# A minibinder against the HAD-hydrolase yfnB, one mutant at a time

The target was the HAD-hydrolase yfnB from Exiguobacterium: MKRYDAILFDVDDTLLDFKQSEHVALEQLLAAHNVRMTDELKQQYVAINSGLWRAFERGEVGREDVLMGRHTQLFDTLGITINAHEVEQRYRDHLHAGVHVIDGALELVQTLSEQYPLYIVTNGVTETQFKRLEASGLLPYFQDVFVSDATGSQKPMKPFFDYVFERVSDVTPERGLIVGDSLTADIAGGRMYGLDTCWYNPHEVAATVETTYEIRDLNELKTIL

The starting design was a helical minibinder of 91 residues: MSDEDRRELELVRRFRGLPVDDPAAFQPGLLYFLHVLKRLGLEVLQEAAAKLDAFLASLAESGKDDPETRRLRRQAERARARVERLIRKRQ

Backbone model:
Amino acid sequence: MKRYDAILFDVDDTLLDFKQSEHVALEQLLAAHNVRMTDELKQQYVAINSGLWRAFERGEVGREDVLMGRHTQLFDTLGITINAHEVEQRYRDHLHAGVHVIDGALELVQTLSEQYPLYIVTNGVTETQFKRLEASGLLPYFQDVFVSDATGSQKPMKPFFDYVFERVSDVTPERGLIVGDSLTADIAGGRMYGLDTCWYNPHEVAATVETTYEIRDLNELKTIL
Amino acid sequence: MSDEDRRELELVRRFRGLPVDDPAAFQPGLLYFLHVLKRLGLEVLQEAAAKLDAFLASLAESGKDDPETRRLRRQAERARARVERLIRKRQ
């Protein structure tokens, strides 16, 4: 008998290399404004973007404030006036064009989909995540894709997992496995909800949350499952 | 009409146009459609059920039993069950 009846996969930095996609998209955006990308500018952007997303999670700003504000704040530091809507559209076009699959992810998902029902659980924007999953070749192998913006909640919150498991019929949480790189969103969230957890930790960061499994290479899942 | 309502309408139109005899074209459209399923009225849900039944019949008629076809059948069967549950709730 198989140990799990469903496997839930995070997308960004688990199956798709979001950090690489973000780097390339930002570099191309800056180049379009005659600005050379530096480590300082990248760190500045990442700090602004993460700060805005945290404020969004706390209900302090709206989604459009994040999407527009990350660009206006960065370009303000450069003394460059922009049309935030046009810049955001260009940035997203680069993100969609520059999809990078984490090594081994496609083959793993192909293999596991023959044995397990697979689901995506991701914080983000529905249209963006579907376009990226489709471009990556990953989308055909999943039974459903659960994106936070469509649920009214997000990982690691209970209402998000309630939404998911209402739709993943005939599977109890203790028969589910969540796989992700985020100790808070995926691992702590999964444990709170009663899932087994598999922490994808390719950089061997010290664990701050208990997990059922820890892997450094996605192919290790084939051994566990 | 809200932006969410406009997106829903576009996804329903896309789903209605999906070819039941072309699995590669059908599958991505199905997954997009599942995002709006809960918001749909009874008539659209019944239409979706019929289309999923037609897709499943097309897969069965093909006679294929390769891993890709088996996966698509499972996906459509689960989607059909979700639609059926929603239909019952609306009745």

The site on the target combined helices, strands and loops. It offered hydrophobic side chains such as F130 and L139, a stretch of loop backbone at F142 and Q143, and charged residues including E127, D144 and R167.

All structures and binding outcomes here were computed by a prediction model, and none was measured. Each mutant was made from the best design so far, the incumbent, and compared with it. Mutations always refer to the binder.

## Along helices 2 and 4

The binder bearing K38Q and R71Y was predicted to stick to the target worse than the starting design. The mutations removed a positive charge from each of helices 2 and 4. Neither binder could be placed on the target with confidence, so there were no contacts to explain the difference.

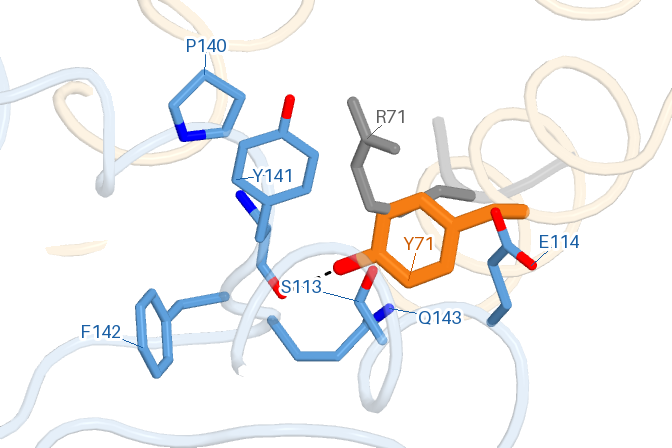
R71Y near target residues S113, P140, Y141 and Q143, with the old side chain in gray, the new one in orange and the target's residues in blue. Only one of the repeated predictions is pictured each time, with dashes for its possible hydrogen bonds; some don't hold up in repeat predictions, and the text doesn't count them.

The L31S mutation compromised predicted affinity for the target. It traded a hydrophobic leucine in helix 2 for a small polar serine. With no reliable pose before or after, the cause remained unclear, and the starting design stayed.

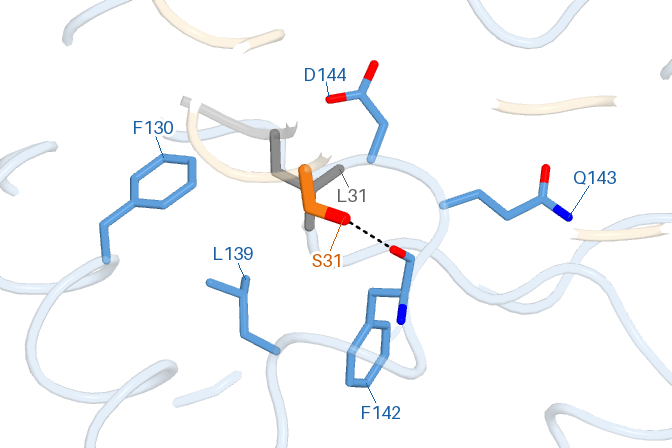
L31S, shown with target residues F130, L139 and F142.

Once H35Y was introduced, the modelled interaction weakened. Tyrosine put a larger aromatic ring on helix 2, but the binder's placement was still too uncertain to say what that ring met.

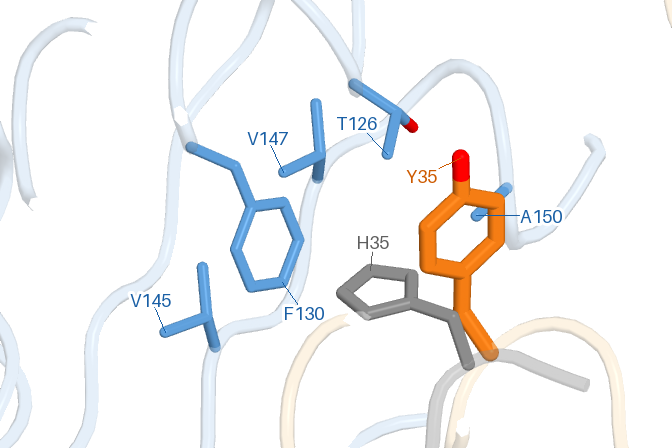
H35Y, shown with target residues T126, F130, V147 and A150.

The binder bearing K89R was expected to hold the target less well than the incumbent. This swap near the end of helix 4 kept the positive charge while changing its shape. Again, no dependable pose emerged to account for the result.

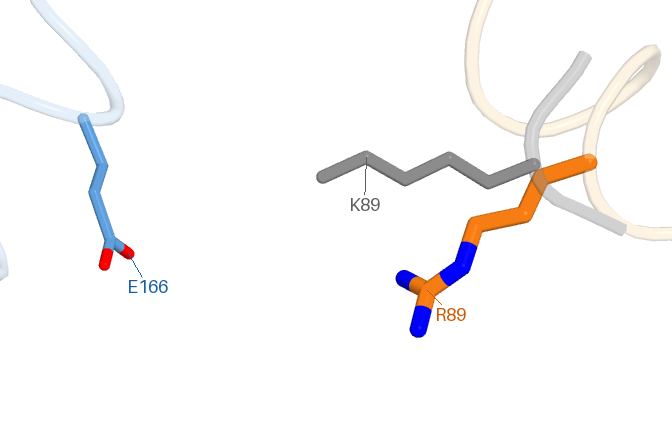
K89R, shown with target residue E166.

## Helix 1 and the start of helix 4

The R7F mutation boosted predicted affinity for the target. The binder now adopted a defined pose, with F7 on helix 1 resting against the target's E127. An arginine might seem the natural partner for a glutamate, but a flat ring can lie along the carbon portion of that side chain, and such packing may have helped seat the helix. This mutant became the incumbent.

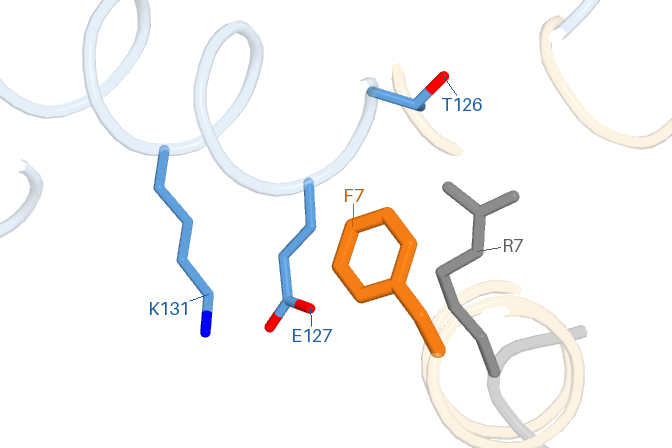
R7F beside target residues T126, E127 and K131, with the old binder laid onto the new pose.

With P67L introduced, the computed interaction persisted essentially unaltered. Proline and leucine both leaned on the target's E114 from helix 4, suggesting that either nonpolar side chain could supply this contact. The incumbent kept its proline.

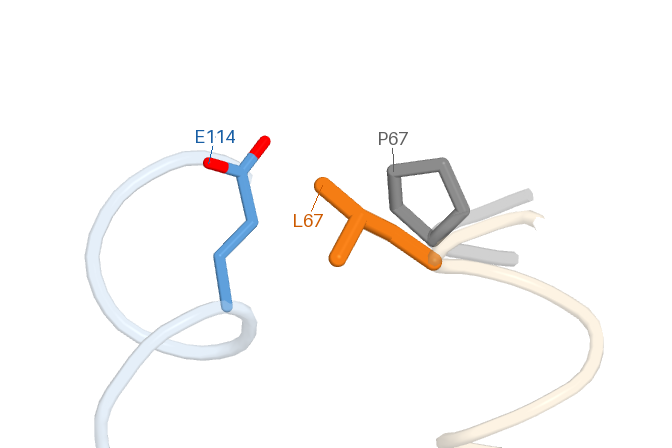
P67L, shown with target residue E114.

## Around the target's L139 and Q143

The binder bearing F7P and Q75D was predicted to stick far worse than the incumbent. Previously, F7 had touched the target's E127, while Q75 on helix 4 had hydrogen-bonded to the backbone of the target's F142. Q75 had also lain against the target's Q143 and bonded to it through its own backbone. The mutant had no reliable pose. Proline can disrupt a helix, and aspartate is shorter than glutamine and lacks its hydrogen bond donor, so either mutation could have been responsible.

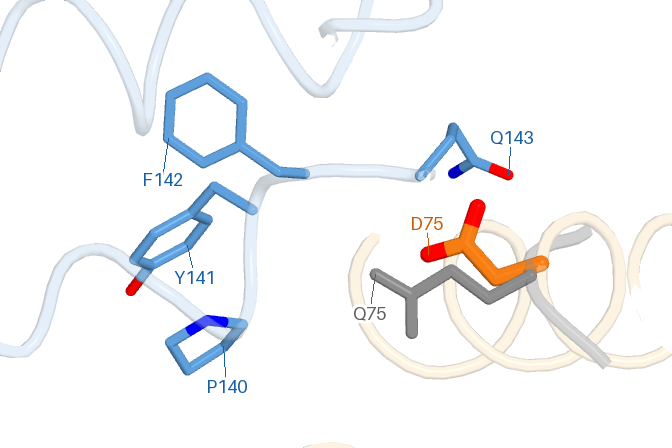
Q75D near target residues F142 and Q143, with the mutant laid onto the earlier design's pose.

Together, L31K and Q75A severely compromised modelled affinity. In the incumbent, L31 sat against the target's L139, and Q75 engaged the target's loop at F142 and Q143. The mutant could no longer be placed confidently. A charge at a hydrophobic contact and the loss of the glutamine amide were both plausible costs, but their effects could not be separated.

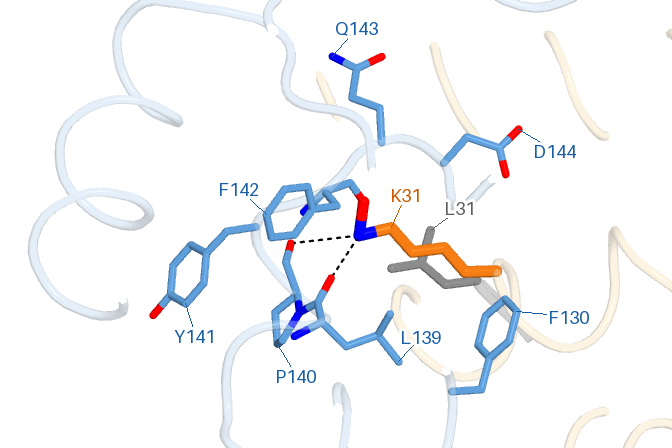
L31K, shown with target residues F130, L139, F142 and Q143.

Once Q27E and R74S were introduced, the predicted interaction weakened sharply. Both original side chains had hydrogen-bonded to the target's backbone, Q27 at L139 and R74 at S113, and without them the pose became uncertain. Glutamate has nearly the shape of glutamine but cannot donate a hydrogen bond to a backbone carbonyl, while serine has little of arginine's reach. This pair alone did not show which mattered.

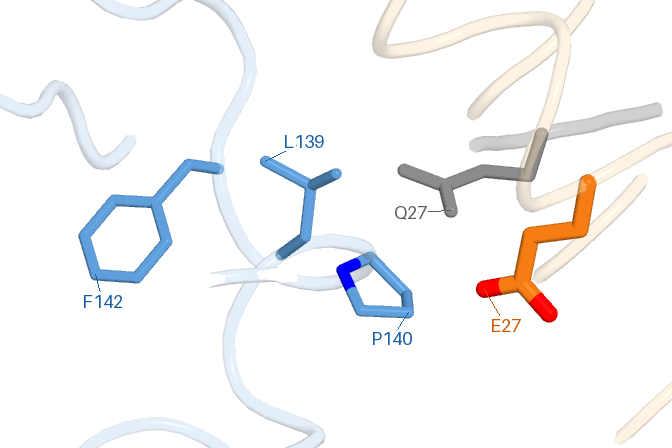
Q27E, shown with target residues L139, P140 and F142.

The binder bearing L31Y was computed to bind less well than the incumbent. Leucine's contact with the target's L139 gave way to an unresolved pose. Tyrosine offers plenty of nonpolar surface, so the likelier difficulty was fitting its long, rigid ring and polar tip into that space.

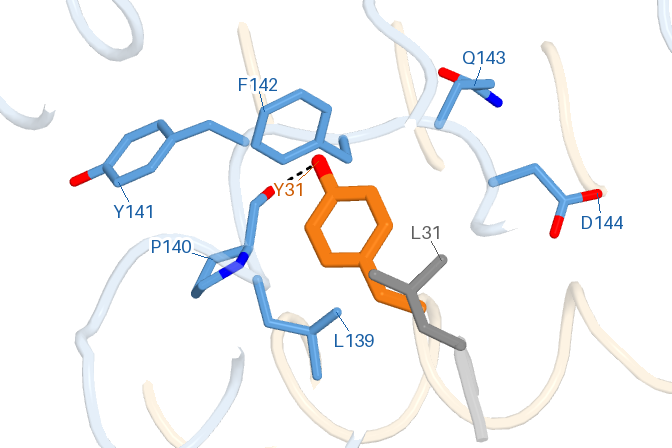
L31Y, shown with target residues L139, F142, Q143 and D144.

The R74S mutation on its own spared predicted affinity. The hydrogen bond to the backbone of the target's S113 disappeared, and serine only grazed the target's Q143, so that bond appeared dispensable. This pointed to Q27E, alone or in combination, as the source of the earlier pair's large drop. R74S was not carried forward.

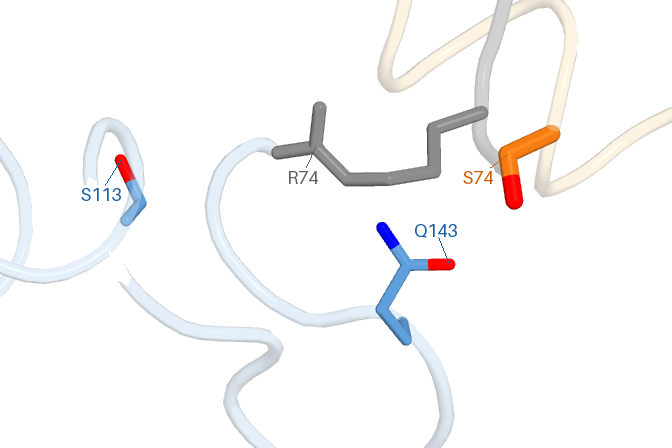
R74S, shown with target residues S113 and Q143.

Once L31S and E68A were introduced, the modelled interaction strengthened, and both joined R7F in the incumbent. S31 still touched the target's L139, while position 68 made no lasting target contact as either residue. Elsewhere, the binder's F7 gained packing against the target's T126, the backbone of R71 bonded to the target's Q143, and Q75 bonded to that residue's backbone. The binder's Q27 lost its hydrogen bond to L139.

L31S alone had lowered predicted affinity in the starting design, so serine was not simply the better residue. Its effect may have depended on F7 being present, or E68A may have helped indirectly.

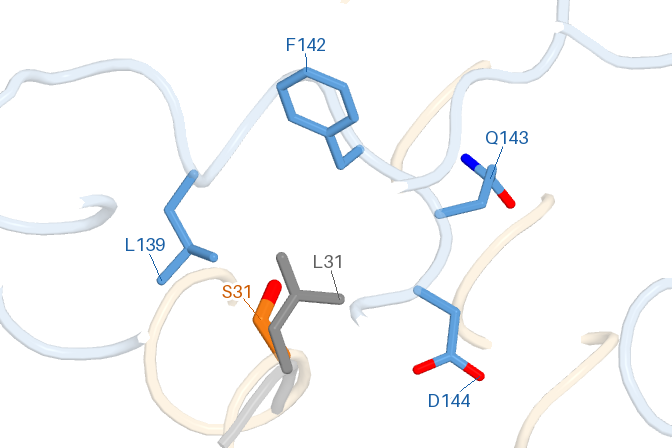
L31S, shown with target residues L139, F142, Q143 and D144.

## Where helices 2 and 4 met charges and rings

The binder bearing R82K was predicted to stick far worse than the incumbent. R82 on helix 4 had formed a salt bridge with the target's D144 and lain against the target's R167, despite their like charges. Lysine kept the salt bridge but lost the packing, possibly because it lacks the flat guanidinium group that lets arginines stack.

Other contacts shifted too. The binder's L34, P67 and R71 lost contacts with the target's D144, E114 and S113, respectively. New packing of the binder's P28 against E134 and a salt bridge from R71 to E114 evidently did not compensate.

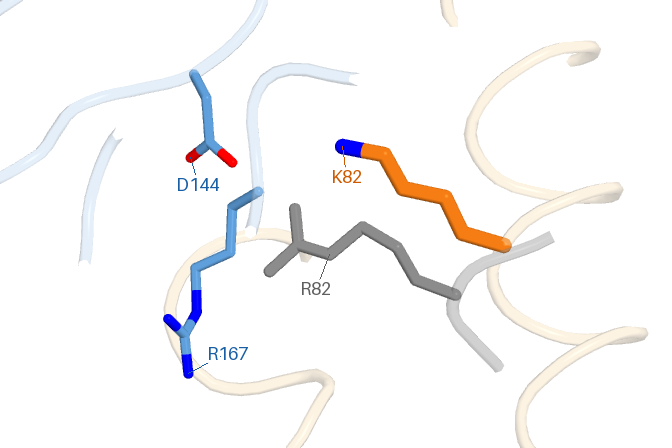
R82K, shown with target residues D144 and R167.

The H35V and R74I mutations greatly reduced computed affinity. H35 had nestled against the target's T126 and F130, and R74 had by then come to rest on the target's Q143. No trustworthy pose remained afterward. Both new residues were beta-branched, a shape less suited to helices, and valine lacked histidine's reach. The earlier tolerance of R74S cast suspicion on H35V, although isoleucine might have behaved differently from serine.

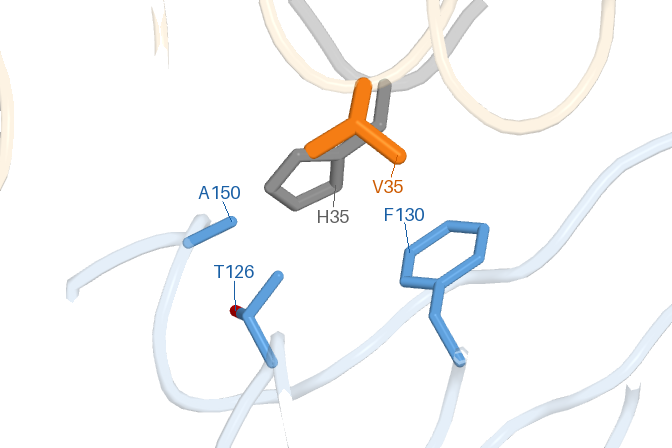
H35V near target residues T126, F130 and A150, with the mutant laid onto the earlier design's pose.

After R71Q was introduced, the predicted interaction weakened drastically. R71 had stretched along the target's S113 and Y141, hydrogen-bonding to S113 and the backbone of P140, while its own backbone bonded to Q143. With glutamine, the binder lost its defined placement. Arginine's length and spread of donors probably let it bridge parts of the target that a shorter, neutral side chain could not.

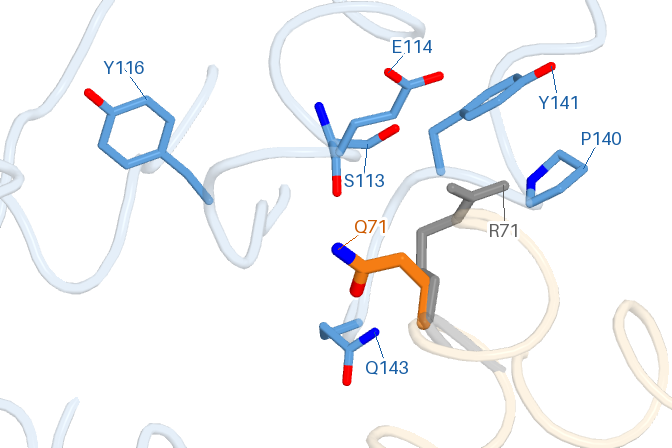
R71Q near target residues S113, P140, Y141 and Q143, with the mutant laid onto the earlier design's pose.

The binder bearing K38D was predicted to stick far better than the incumbent. K38 on helix 2 had touched and hydrogen-bonded to the target's Y163, whereas aspartate formed a salt bridge with the target's R167. Reversing the charge beside that arginine probably turned an unfavorable pairing into an attractive one. The binder's P28 also settled against the target's E134, and H35 reached the target's A150. K38D was carried forward.

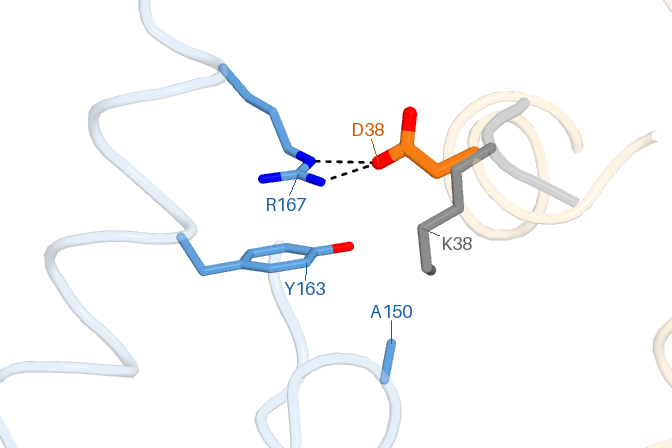
K38D, shown with target residues A150, Y163 and R167.

## The surface around the target's F130

The H35S and Q75G mutations heavily compromised modelled affinity. Serine retained contact with the target's F130 but no longer reached T126 or A150. Glycine merely brushed the target's Q143, and the hydrogen bonds from position 75 to the loop were gone. The binder's R71 also lost its bonds to S113 and Q143, and P28 left E134, although the binder's Y32 and R82 gained packing against L139 and R167. Both mutations shrank well-connected side chains, and glycine may also have loosened helix 4, so neither could take the blame alone.

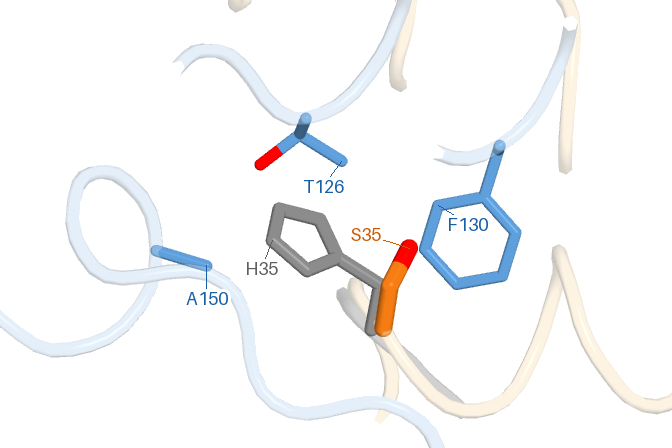
H35S, shown with target residues T126, F130 and A150.

Once L11A and S31V were introduced, the predicted interaction strengthened, and both were kept. Valine held on to the target's L139 and also reached V145, consistent with a compact hydrophobic group fitting where tyrosine had not. The binder's F7 gained contact with F130, H35 added V147, and Q27 recovered its hydrogen bond to the backbone of L139. Meanwhile, the binder's P28 left E134, and R78 lost a hydrogen bond to the target's Y119. Position 11 had no persistent target contact before or after, which made S31V the more direct explanation, but it was never tested alone.

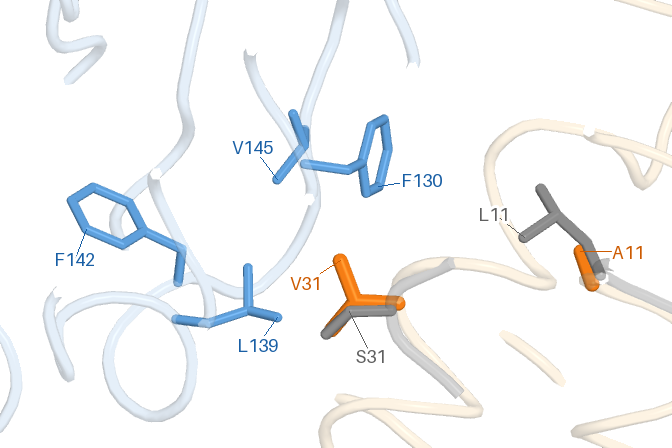
S31V and L11A, shown with target residues F130, L139, F142 and V145.

## The whole interface

That mutant was the best design overall, with a confidently modelled interface and far better predicted binding than the start. It differed from the starting sequence by R7F, L11A, L31V (by way of serine), K38D and E68A.

Its sequence was: MSDEDRFELEAVRRFRGLPVDDPAAFQPGLVYFLHVLDRLGLEVLQEAAAKLDAFLASLAESGKDDPATRRLRRQAERARARVERLIRKRQ

Several unmutated residues also lined the interface. On helix 1, D3, R6 and R14 formed salt bridges with the target's R92, E127 and E134, respectively. On helix 2, Y32 packed against the target's F130 and E134, hydrogen-bonding to the backbone of the former and the side chain of the latter.

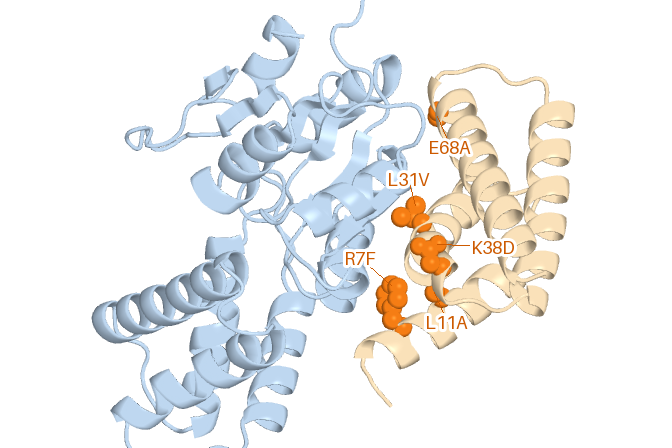
The whole final complex, with the target in pale blue, the binder in pale orange and the side chains that differ from the start as orange spheres.

## What this target wanted from a binder

For packing, the predictions favored phenylalanine at binder position 7 against the target's T126, E127 and F130, a compact hydrophobic residue such as valine at 31 against L139 and V145, and histidine at 35 across T126, F130, V147 and A150.

For polar contacts, they favored side chains able to donate hydrogen bonds to the target's backbone from L139 to Q143: glutamine at binder positions 27 and 75, and arginine at 71. Around the target's D144 and R167, they favored aspartate at binder position 38 and arginine at 82. Single mutations supported the choices at 7, 38, 71 and 82, while the case for 27, 31, 35 and 75 rested largely on paired ones. Positions 67 and 74 tolerated leucine and serine, respectively.

The predictions argued against lysine at binder position 38, bulk or charge at 31, an acid at 27, proline at 7, and smaller side chains at 35 or 75. They also disfavored seemingly mild replacements for the binder's R71 and R82, where keeping polarity, or even charge, was not enough.